# Designing a minibinder for a PRC-barrel protein

The target is a PRC-barrel domain-containing protein from Actinoplanes rishiriensis.

Target sequence: MLFSAVMHRRVLTAGWTSELGRVVNLVADPRTTRVVALCVDGPAGDVVHWEDVTSFSPHAVMVRSRWSVGPADGRAAELLRSDHQLIGKRLLTAAGEQIARVTDVDVDTLNGAVNHLVTPDGSVPGRFLLASGSYATVVRPE

Starting binder: SWEEDNRRFPELVAGNPPEAIEILEEMSIIELEAYARVFRRKAGDPANAAAARFVERYLVIRKARAARLGLDPFTPPSR

Folding the sequences together gives this model.
């Protein structure tokens, strides 16, 4: 699943009629190469943690309860403070090769794995991710 | 942004080293290693060779500090 297809999608839960917010970004852990949370623009808080996401439908991201949207904690909070955002970052290889910016991320909806980082020039496997920060995302050389 | 910083960094090394250090202080060790290699790949140009040496010397300091203090090499020290 390309994350751009989920961008701005409503966040809903079964049995609750109001949207809890809209998806605005993802939080990925470069150590595990997995999404740990989705960033949400809503009145109840800033994220839904990955374990609280129940499904991705064409019109909504479904979450476990109306309380699933809230402040970030644990690893997700740590990553948000450290600016580990992937989309929009320039890719560098550990050898110093410059690749185009990440425009999209391919995420496995079953387990949150980052399958690929997408750029205008092609895709880089998520397993090559070494680090991300305010200046660039660093990947293994191909 | 790093595009702007990357473009002007060799000039900062020559003319305003304290500002060059300010840019580097925001990076993790992993980012600094890759950044040094950006300039090394272009080291046929003397300004990029000097920038590479500057980052590499700074990186020695950062690695020594991280080892003494047990700091995480993946997280930038600021933010």
């Amino acid at each position: 699943m390309l994350f751009s297809a989920v961008m701005h999608r409503r966040v809903l839960t079964a049995g609750w009629t109001s949207e809890l917010g809209r998806v605005v970004n993802l939080v990925a852990d470069p150590r595990t190469t997995r999404v740990v949370a989705l960033c949400v623009d809503g009145p109840a808080g800033d994220v839904v943690h990955w374990e609280d996401v129940t499904s991705f439908s064409p019109h909504a991201v479904m979450v476990r309860s109306r309380w699933s949207v809230g402040p970030a904690d644990g690893r997700a909070a740590e990553l948000l403070r450290s600016d580990h955002q992937l989309i929009g970052k320039r890719l560098l290889t550990a050898a110093g090769e410059q690749i185009a910016r990440v425009t999209d991320v391919d995420v496995d909806t079953l387990n949150g794995a980052v399958n690929h980082l997408v750029t205008p020039d092609g895709s880089v496997p998520g397993r090559f991710l070494l680090a991300s920060g305010s200046y660039a995302t660093v990947v293994r050389p191909e | 942004s790093w595009e702007e910083d990357n473009r002007r960094f060799p000039e900062l090394v020559a003319g305003n080293p304290p500002e060059a250090i300010e840019i580097l202080e925001e990076m993790s060790i992993i980012e600094l290693e890759a950044y040094a290699r950006v300039f090394r790949r272009k080291a046929g140009d003397p300004a990029n060779a000097a920038a590479a040496r500057f980052v590499e010397r700074y990186l020695v300091i950062r690695k020594a500090r991280a080892a003494r203090l047990g700091l995480d090499p993946f997280t930038p020290p600021s933010r």

All structures and effects on binding described here are computed, not measured in experiments.

## Candidate 1

What does Glu26Gln + Ala36Lys do to the starting binder?

Prediction: Binding is expected to strengthen greatly, and this candidate becomes the reference, the design that subsequent substitutions build on. In binder helix 2, position 26 trades packing against target Tyr135 for a backbone hydrogen bond with target Ser134. Position 36, in helix 3, has no lasting contact before or after.

Elsewhere, binder Asp5 gains a salt bridge to target Arg90, binder Asn6 hydrogen-bonds to target Gln98, and binder Tyr35 meets target Tyr135. The binder's Glu3 loses two salt bridges and its Trp2 a hydrogen bond. This rearrangement may explain the gain, but neither substitution can be credited alone.

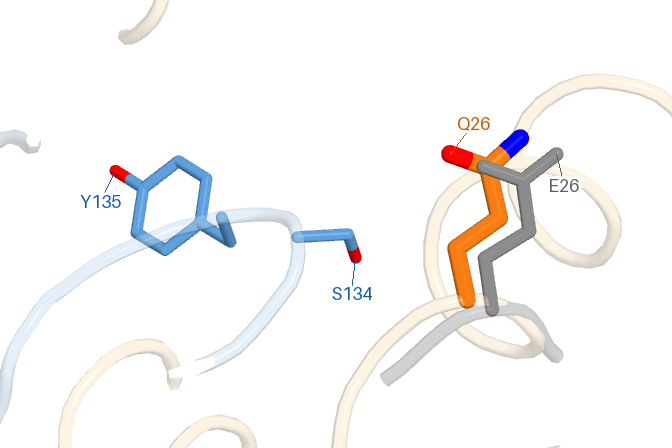
Glu26Gln near target Ser134 and Tyr135, with the old side chain gray, the new one orange and target residues blue. In every panel, a dashed line is a polar contact in that particular model; a bond that most other predictions lack is treated as absent in the text.

## Candidate 2

How does Asp5Gln + Ala34Leu compare with the reference?

Prediction: By the model, it is far less likely to bind, and no reliable complex emerges. Gln5, in helix 1, lacks the charge that pairs with target Arg90. Ala34, in helix 3, fits against target Leu92, Ala94 and Val138, where leucine may be too bulky.

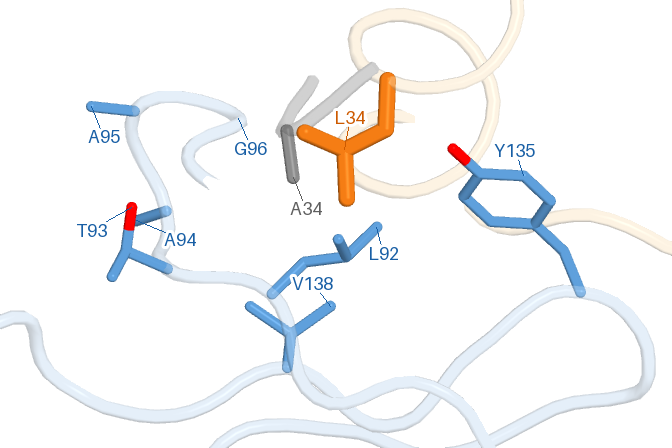
Ala34Leu beside target Leu92, Ala94 and Val138.

## Candidate 3

What follows from Glu31Gly + Asp72Thr?

Prediction: The pair is predicted to impair binding severely, leaving the placement uncertain. In the reference, binder Glu31 in helix 3 hydrogen-bonds to the backbone of target Tyr135 and Ala136, and loop residue Asp72 pairs with target Arg31. Glycine has no side chain and threonine no charge, so either loss could matter.

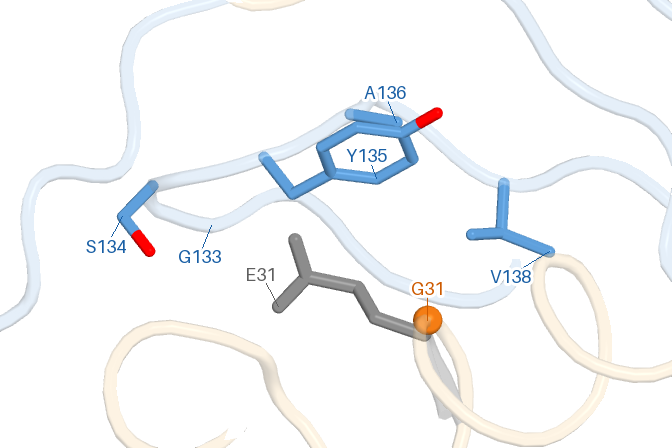
Glu31Gly beside target residues Gly133 to Ala136.

## Candidate 4

What is the effect of Glu19Arg + Ser28Asn?

Prediction: Together they are predicted to stabilize the complex, and this becomes the reference. Position 19, in helix 2, makes no persistent contact either way. In the binder loop, Ser28 only grazes target Ala131, while the longer asparagine also brushes target Ser132 and Gly133. Such light contacts hardly explain the gain, especially as binder Arg37 loses a hydrogen bond and binder Asp72 nears the like-charged target Glu78.

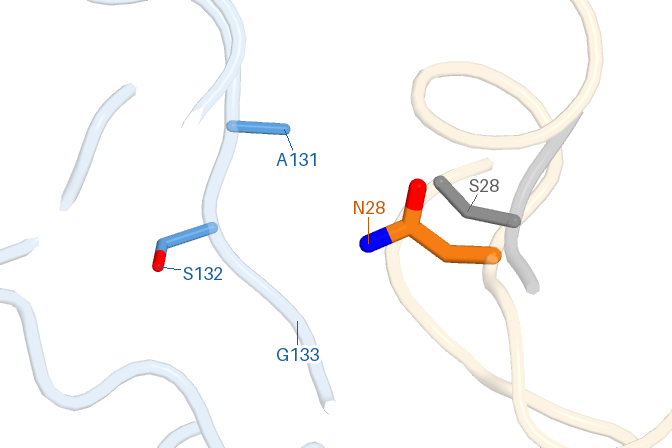
Ser28Asn near target Ala131, Ser132 and Gly133.

## Candidate 5

How does the binder respond to Glu31Gln + Val38Leu?

Prediction: Binding is predicted to weaken. Glu31 hydrogen-bonds to the backbone of target Ser134, Tyr135 and Ala136; glutamine keeps the Ala136 bond but exchanges the others for Ser132. A charged carboxylate probably suits this run of backbone NH groups better than an amide. Also in helix 3, Leu38 retains valine's contacts with target Leu92 and Gln98 but loses Gly96.

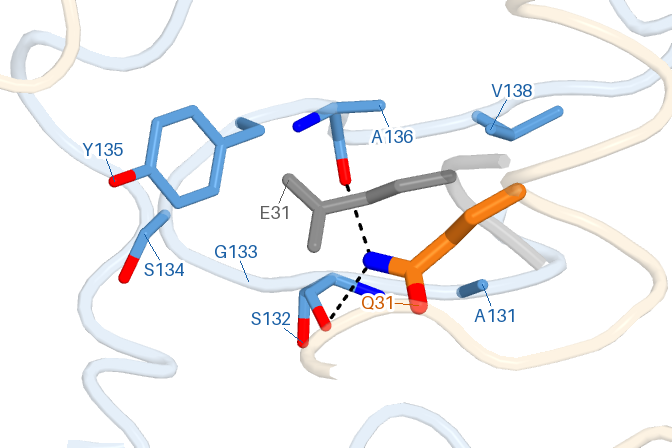
Glu31Gln beside target residues Ala131 to Ala136.

## Candidate 6

What happens with Arg41Phe + Phe74Leu?

Prediction: This candidate is less likely to bind, by the model. Arg41, in helix 3, rests on target Gly96 and Glu97 and forms a salt bridge with the latter; phenylalanine keeps none of this. In the binder's tail loop, Leu74 retains target Ala131 and reaches His84, but gives up the ring's packing on Pro30 and Arg31. Both changes plausibly cost something.

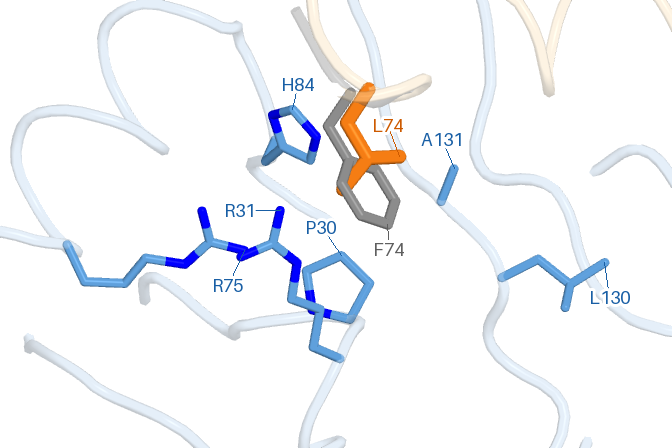
Phe74Leu among target Pro30, Arg31, His84 and Ala131.

## Candidate 7

What does the model make of Asp5Asn + Glu31Tyr?

Prediction: The complex is predicted to be greatly destabilized, with no dependable arrangement. Asparagine preserves the shape of binder Asp5 but cannot form its salt bridge to target Arg90. Tyrosine puts a large ring where the Glu31 carboxylate meets the target backbone, probably a poor fit.

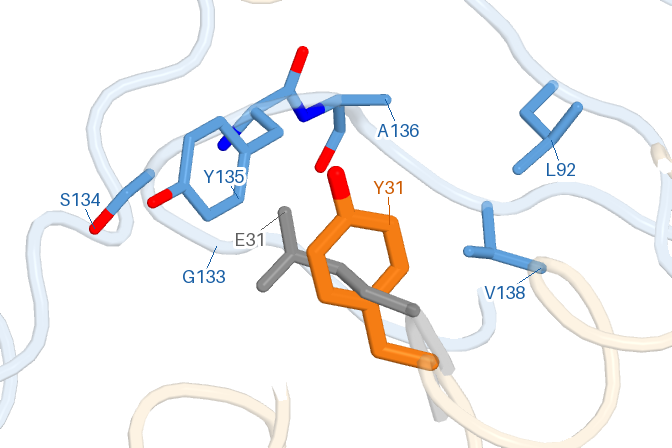
Glu31Tyr beside target Ser134, Tyr135 and Ala136.

## Candidate 8

How does Ala34Gly + Arg37Lys fare?

Prediction: A large loss of binding is predicted, and the model cannot place the binder confidently. Glycine removes the methyl group facing target Leu92, Ala94 and Val138 and may loosen helix 3. Lysine keeps the charge of binder Arg37 but may lie differently against target Ala95.

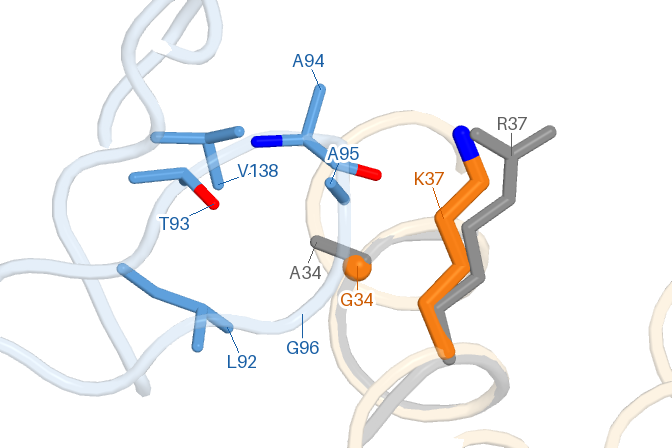
Ala34Gly + Arg37Lys near target Leu92, Ala94, Ala95 and Val138.

## Candidate 9

What comes of Glu31Ile + Ala34Leu?

Prediction: The model finds binding much less likely and offers no trustworthy complex. The isoleucine side chain cannot make the hydrogen bonds of binder Glu31, and leucine may overfill the space at target Leu92 and Val138. With candidates 2 and 8, this suggests that position 34 suits alanine's size, although it never changes alone.

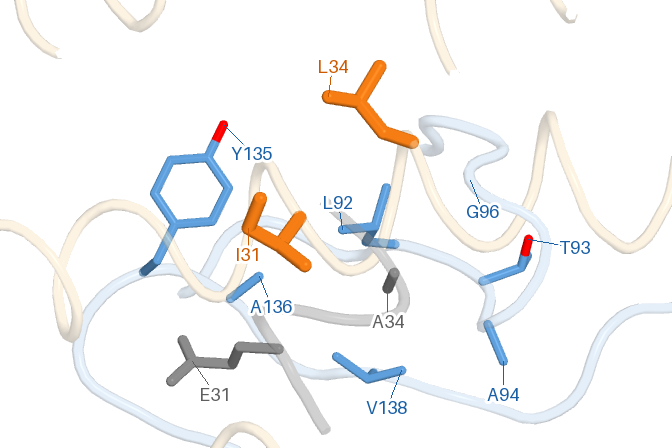
Glu31Ile + Ala34Leu near target Leu92, Tyr135, Ala136 and Val138.

## Candidate 10

Where does Tyr35Arg + Arg41Phe leave the binder?

Prediction: Binding is predicted to weaken sharply, and the binder's position is unresolved. Helix 3 gives up both the Tyr35 ring against target Tyr135 and the charge facing target Glu97. Arg41Phe accompanies a smaller decline in candidate 6, so Tyr35Arg may add to the damage.

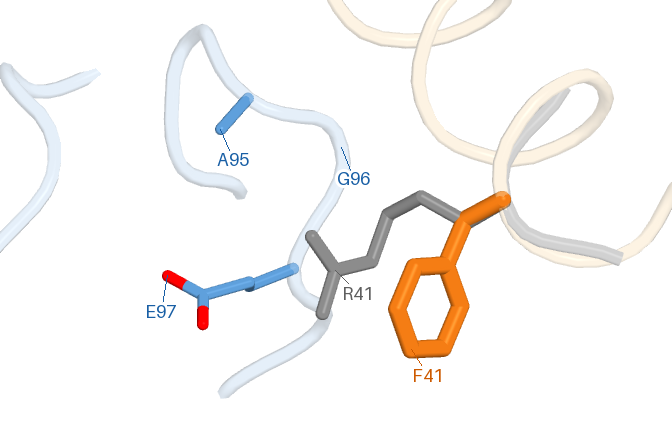
Arg41Phe near target Ala95, Gly96 and Glu97.

## Candidate 11

What changes with Asn28Val + Phe74Glu?

Prediction: These substitutions are predicted to destabilize the complex. Val28 skims only target Ala131, losing Ser132 and Gly133. Glu74 gains a salt bridge to target Arg31 but no longer packs against Pro30 or Ala131. The new charge pair apparently cannot offset the combined losses.

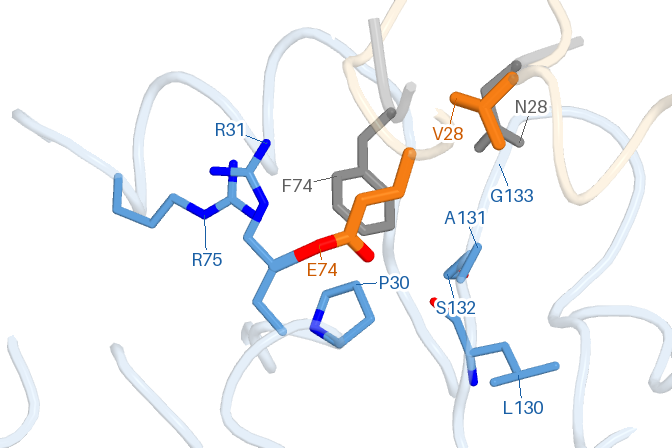
Asn28Val + Phe74Glu near target Pro30, Arg31 and Ala131 to Gly133.

## Candidate 12

What is the result of Met27Gly + Glu31Arg?

Prediction: Binding is expected to be badly impaired, with no convincing complex. Glycine removes the loop side chain that leans on target Tyr135. Arginine replaces the hydrogen-bond acceptor at binder position 31 with a long, positive donor, probably ill matched to backbone NH groups.

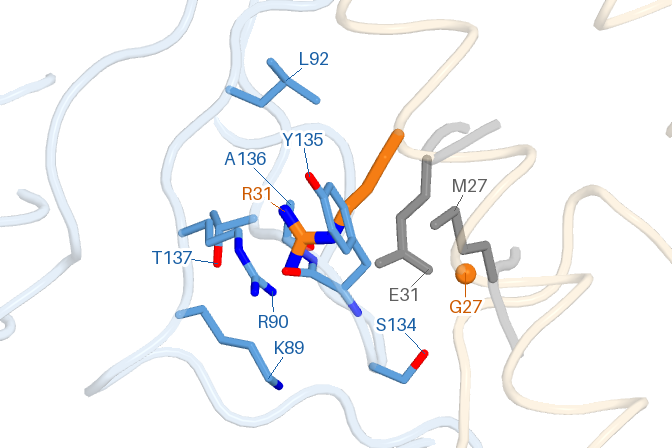
Met27Gly + Glu31Arg near target Ser134, Tyr135 and Ala136.

## Candidate 13

How does Asn28Ser + Tyr35Phe affect the complex?

Prediction: It is predicted to be less stable. Restoring serine at binder position 28 again leaves just a glancing contact with target Ala131, consistent with a preference for asparagine. Phe35 still packs on target Tyr135, so the contacts reveal no clear role for the missing hydroxyl.

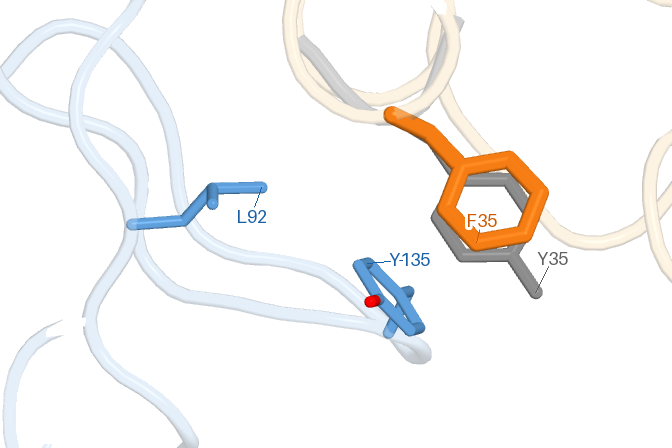
Tyr35Phe beside target Leu92 and Tyr135.

## Candidate 14

What does Pro73Val + Phe74Tyr do?

Prediction: The pair is predicted to improve binding, and this becomes the reference. Neither residue at binder position 73 holds a contact. Tyr74 keeps the ring's packing on target Pro30, Arg31 and Ala131 and adds His84. Binder Asn28 now hydrogen-bonds to the backbone of target Ser132, and binder Asp72 no longer sits near target Glu78. Broader packing may help, as may a loop reshaped by removing proline.

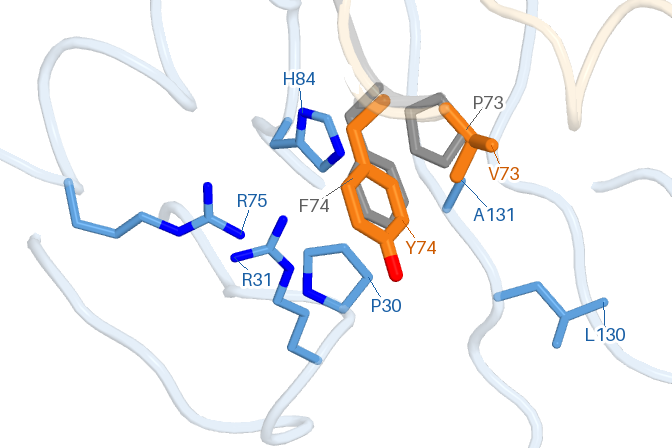
Pro73Val + Phe74Tyr near target Pro30, Arg31, His84 and Ala131.

## Candidate 15

How does Ile30Thr + Tyr74Phe compare?

Prediction: The model makes this candidate less likely to bind. In helix 3, the smaller, polar Thr30 keeps target Ala131 and Val138 but loses Leu130. Phe74 loses target Pro30 and His84, and the salt bridge from binder Arg41 to target Glu97 disappears. Reduced packing is a plausible cause.

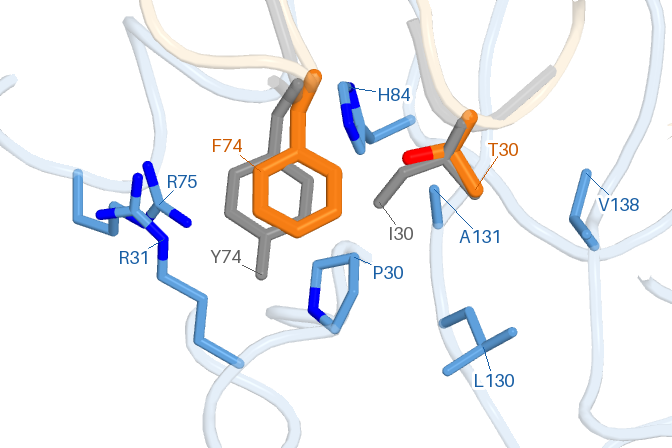
Ile30Thr + Tyr74Phe near target Pro30, His84, Leu130 and Val138.

## Candidate 16

What follows from Met27Asn + Tyr74Ile?

Prediction: Much weaker binding is predicted, without a credible placement. Asparagine offers less nonpolar surface than methionine to target Tyr135, and branched isoleucine probably cannot span target Pro30, Arg31, His84 and Ala131 as the tyrosine ring does.

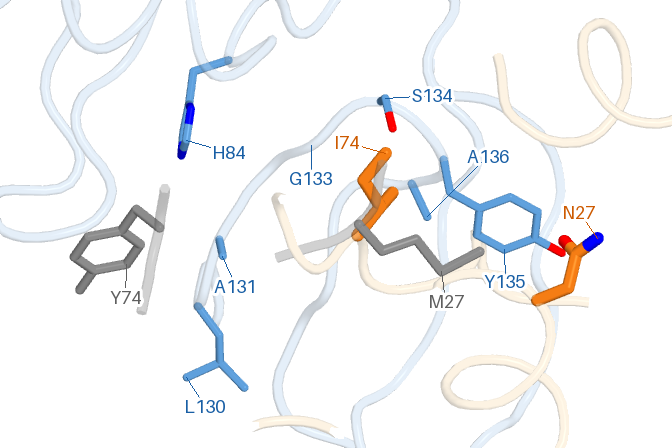
Met27Asn + Tyr74Ile near target His84, Ala131 and Tyr135.

## What the predictions favor

The best design is candidate 14, carrying Glu19Arg + Glu26Gln + Ser28Asn + Ala36Lys + Pro73Val + Phe74Tyr. Its interface is modelled confidently, and it is predicted to bind far better than the starting binder.

Final sequence: SWEEDNRRFPELVAGNPPRAIEILEQMNIIELEAYKRVFRRKAGDPANAAAARFVERYLVIRKARAARLGLDVYTPPSR

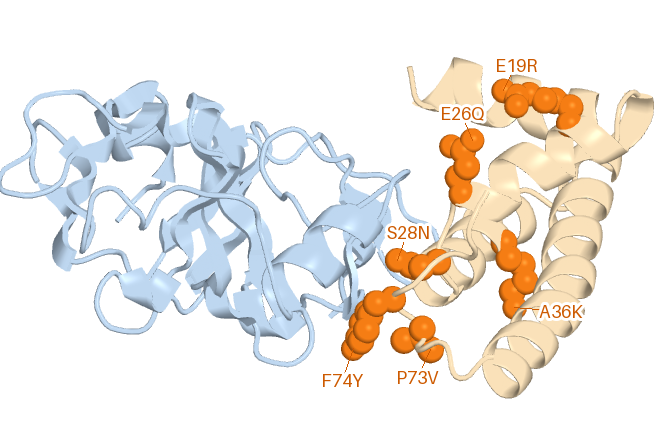
The final complex, with the target pale blue, the binder pale orange and side chains that differ from the start as orange spheres.

Because substitutions come in pairs, preferences at single positions are inferences. Binder helix 3 carries the core of the interface. The predictions favor glutamate at 31 for the target backbone from Ser134 to Ala136, and nonpolar Ile30, small Ala34 and Val38 across the patch around target Leu92 and Val138. Binder Met27 and Tyr35 supply packing for target Tyr135.

Around that core, they favor binder Asp5 opposite target Arg90, binder Arg41 opposite target Glu97, Gln26 and Asn28 alongside the target's Ser132 to Ser134 stretch, and an aromatic ring at 74, preferably tyrosine, between target Pro30, Arg31, His84 and Ala131.

They argue against replacing binder Glu31, enlarging or removing the Ala34 side chain, neutralizing Asp5 or Arg41, shortening Met27, and giving up the rings at 35 and 74.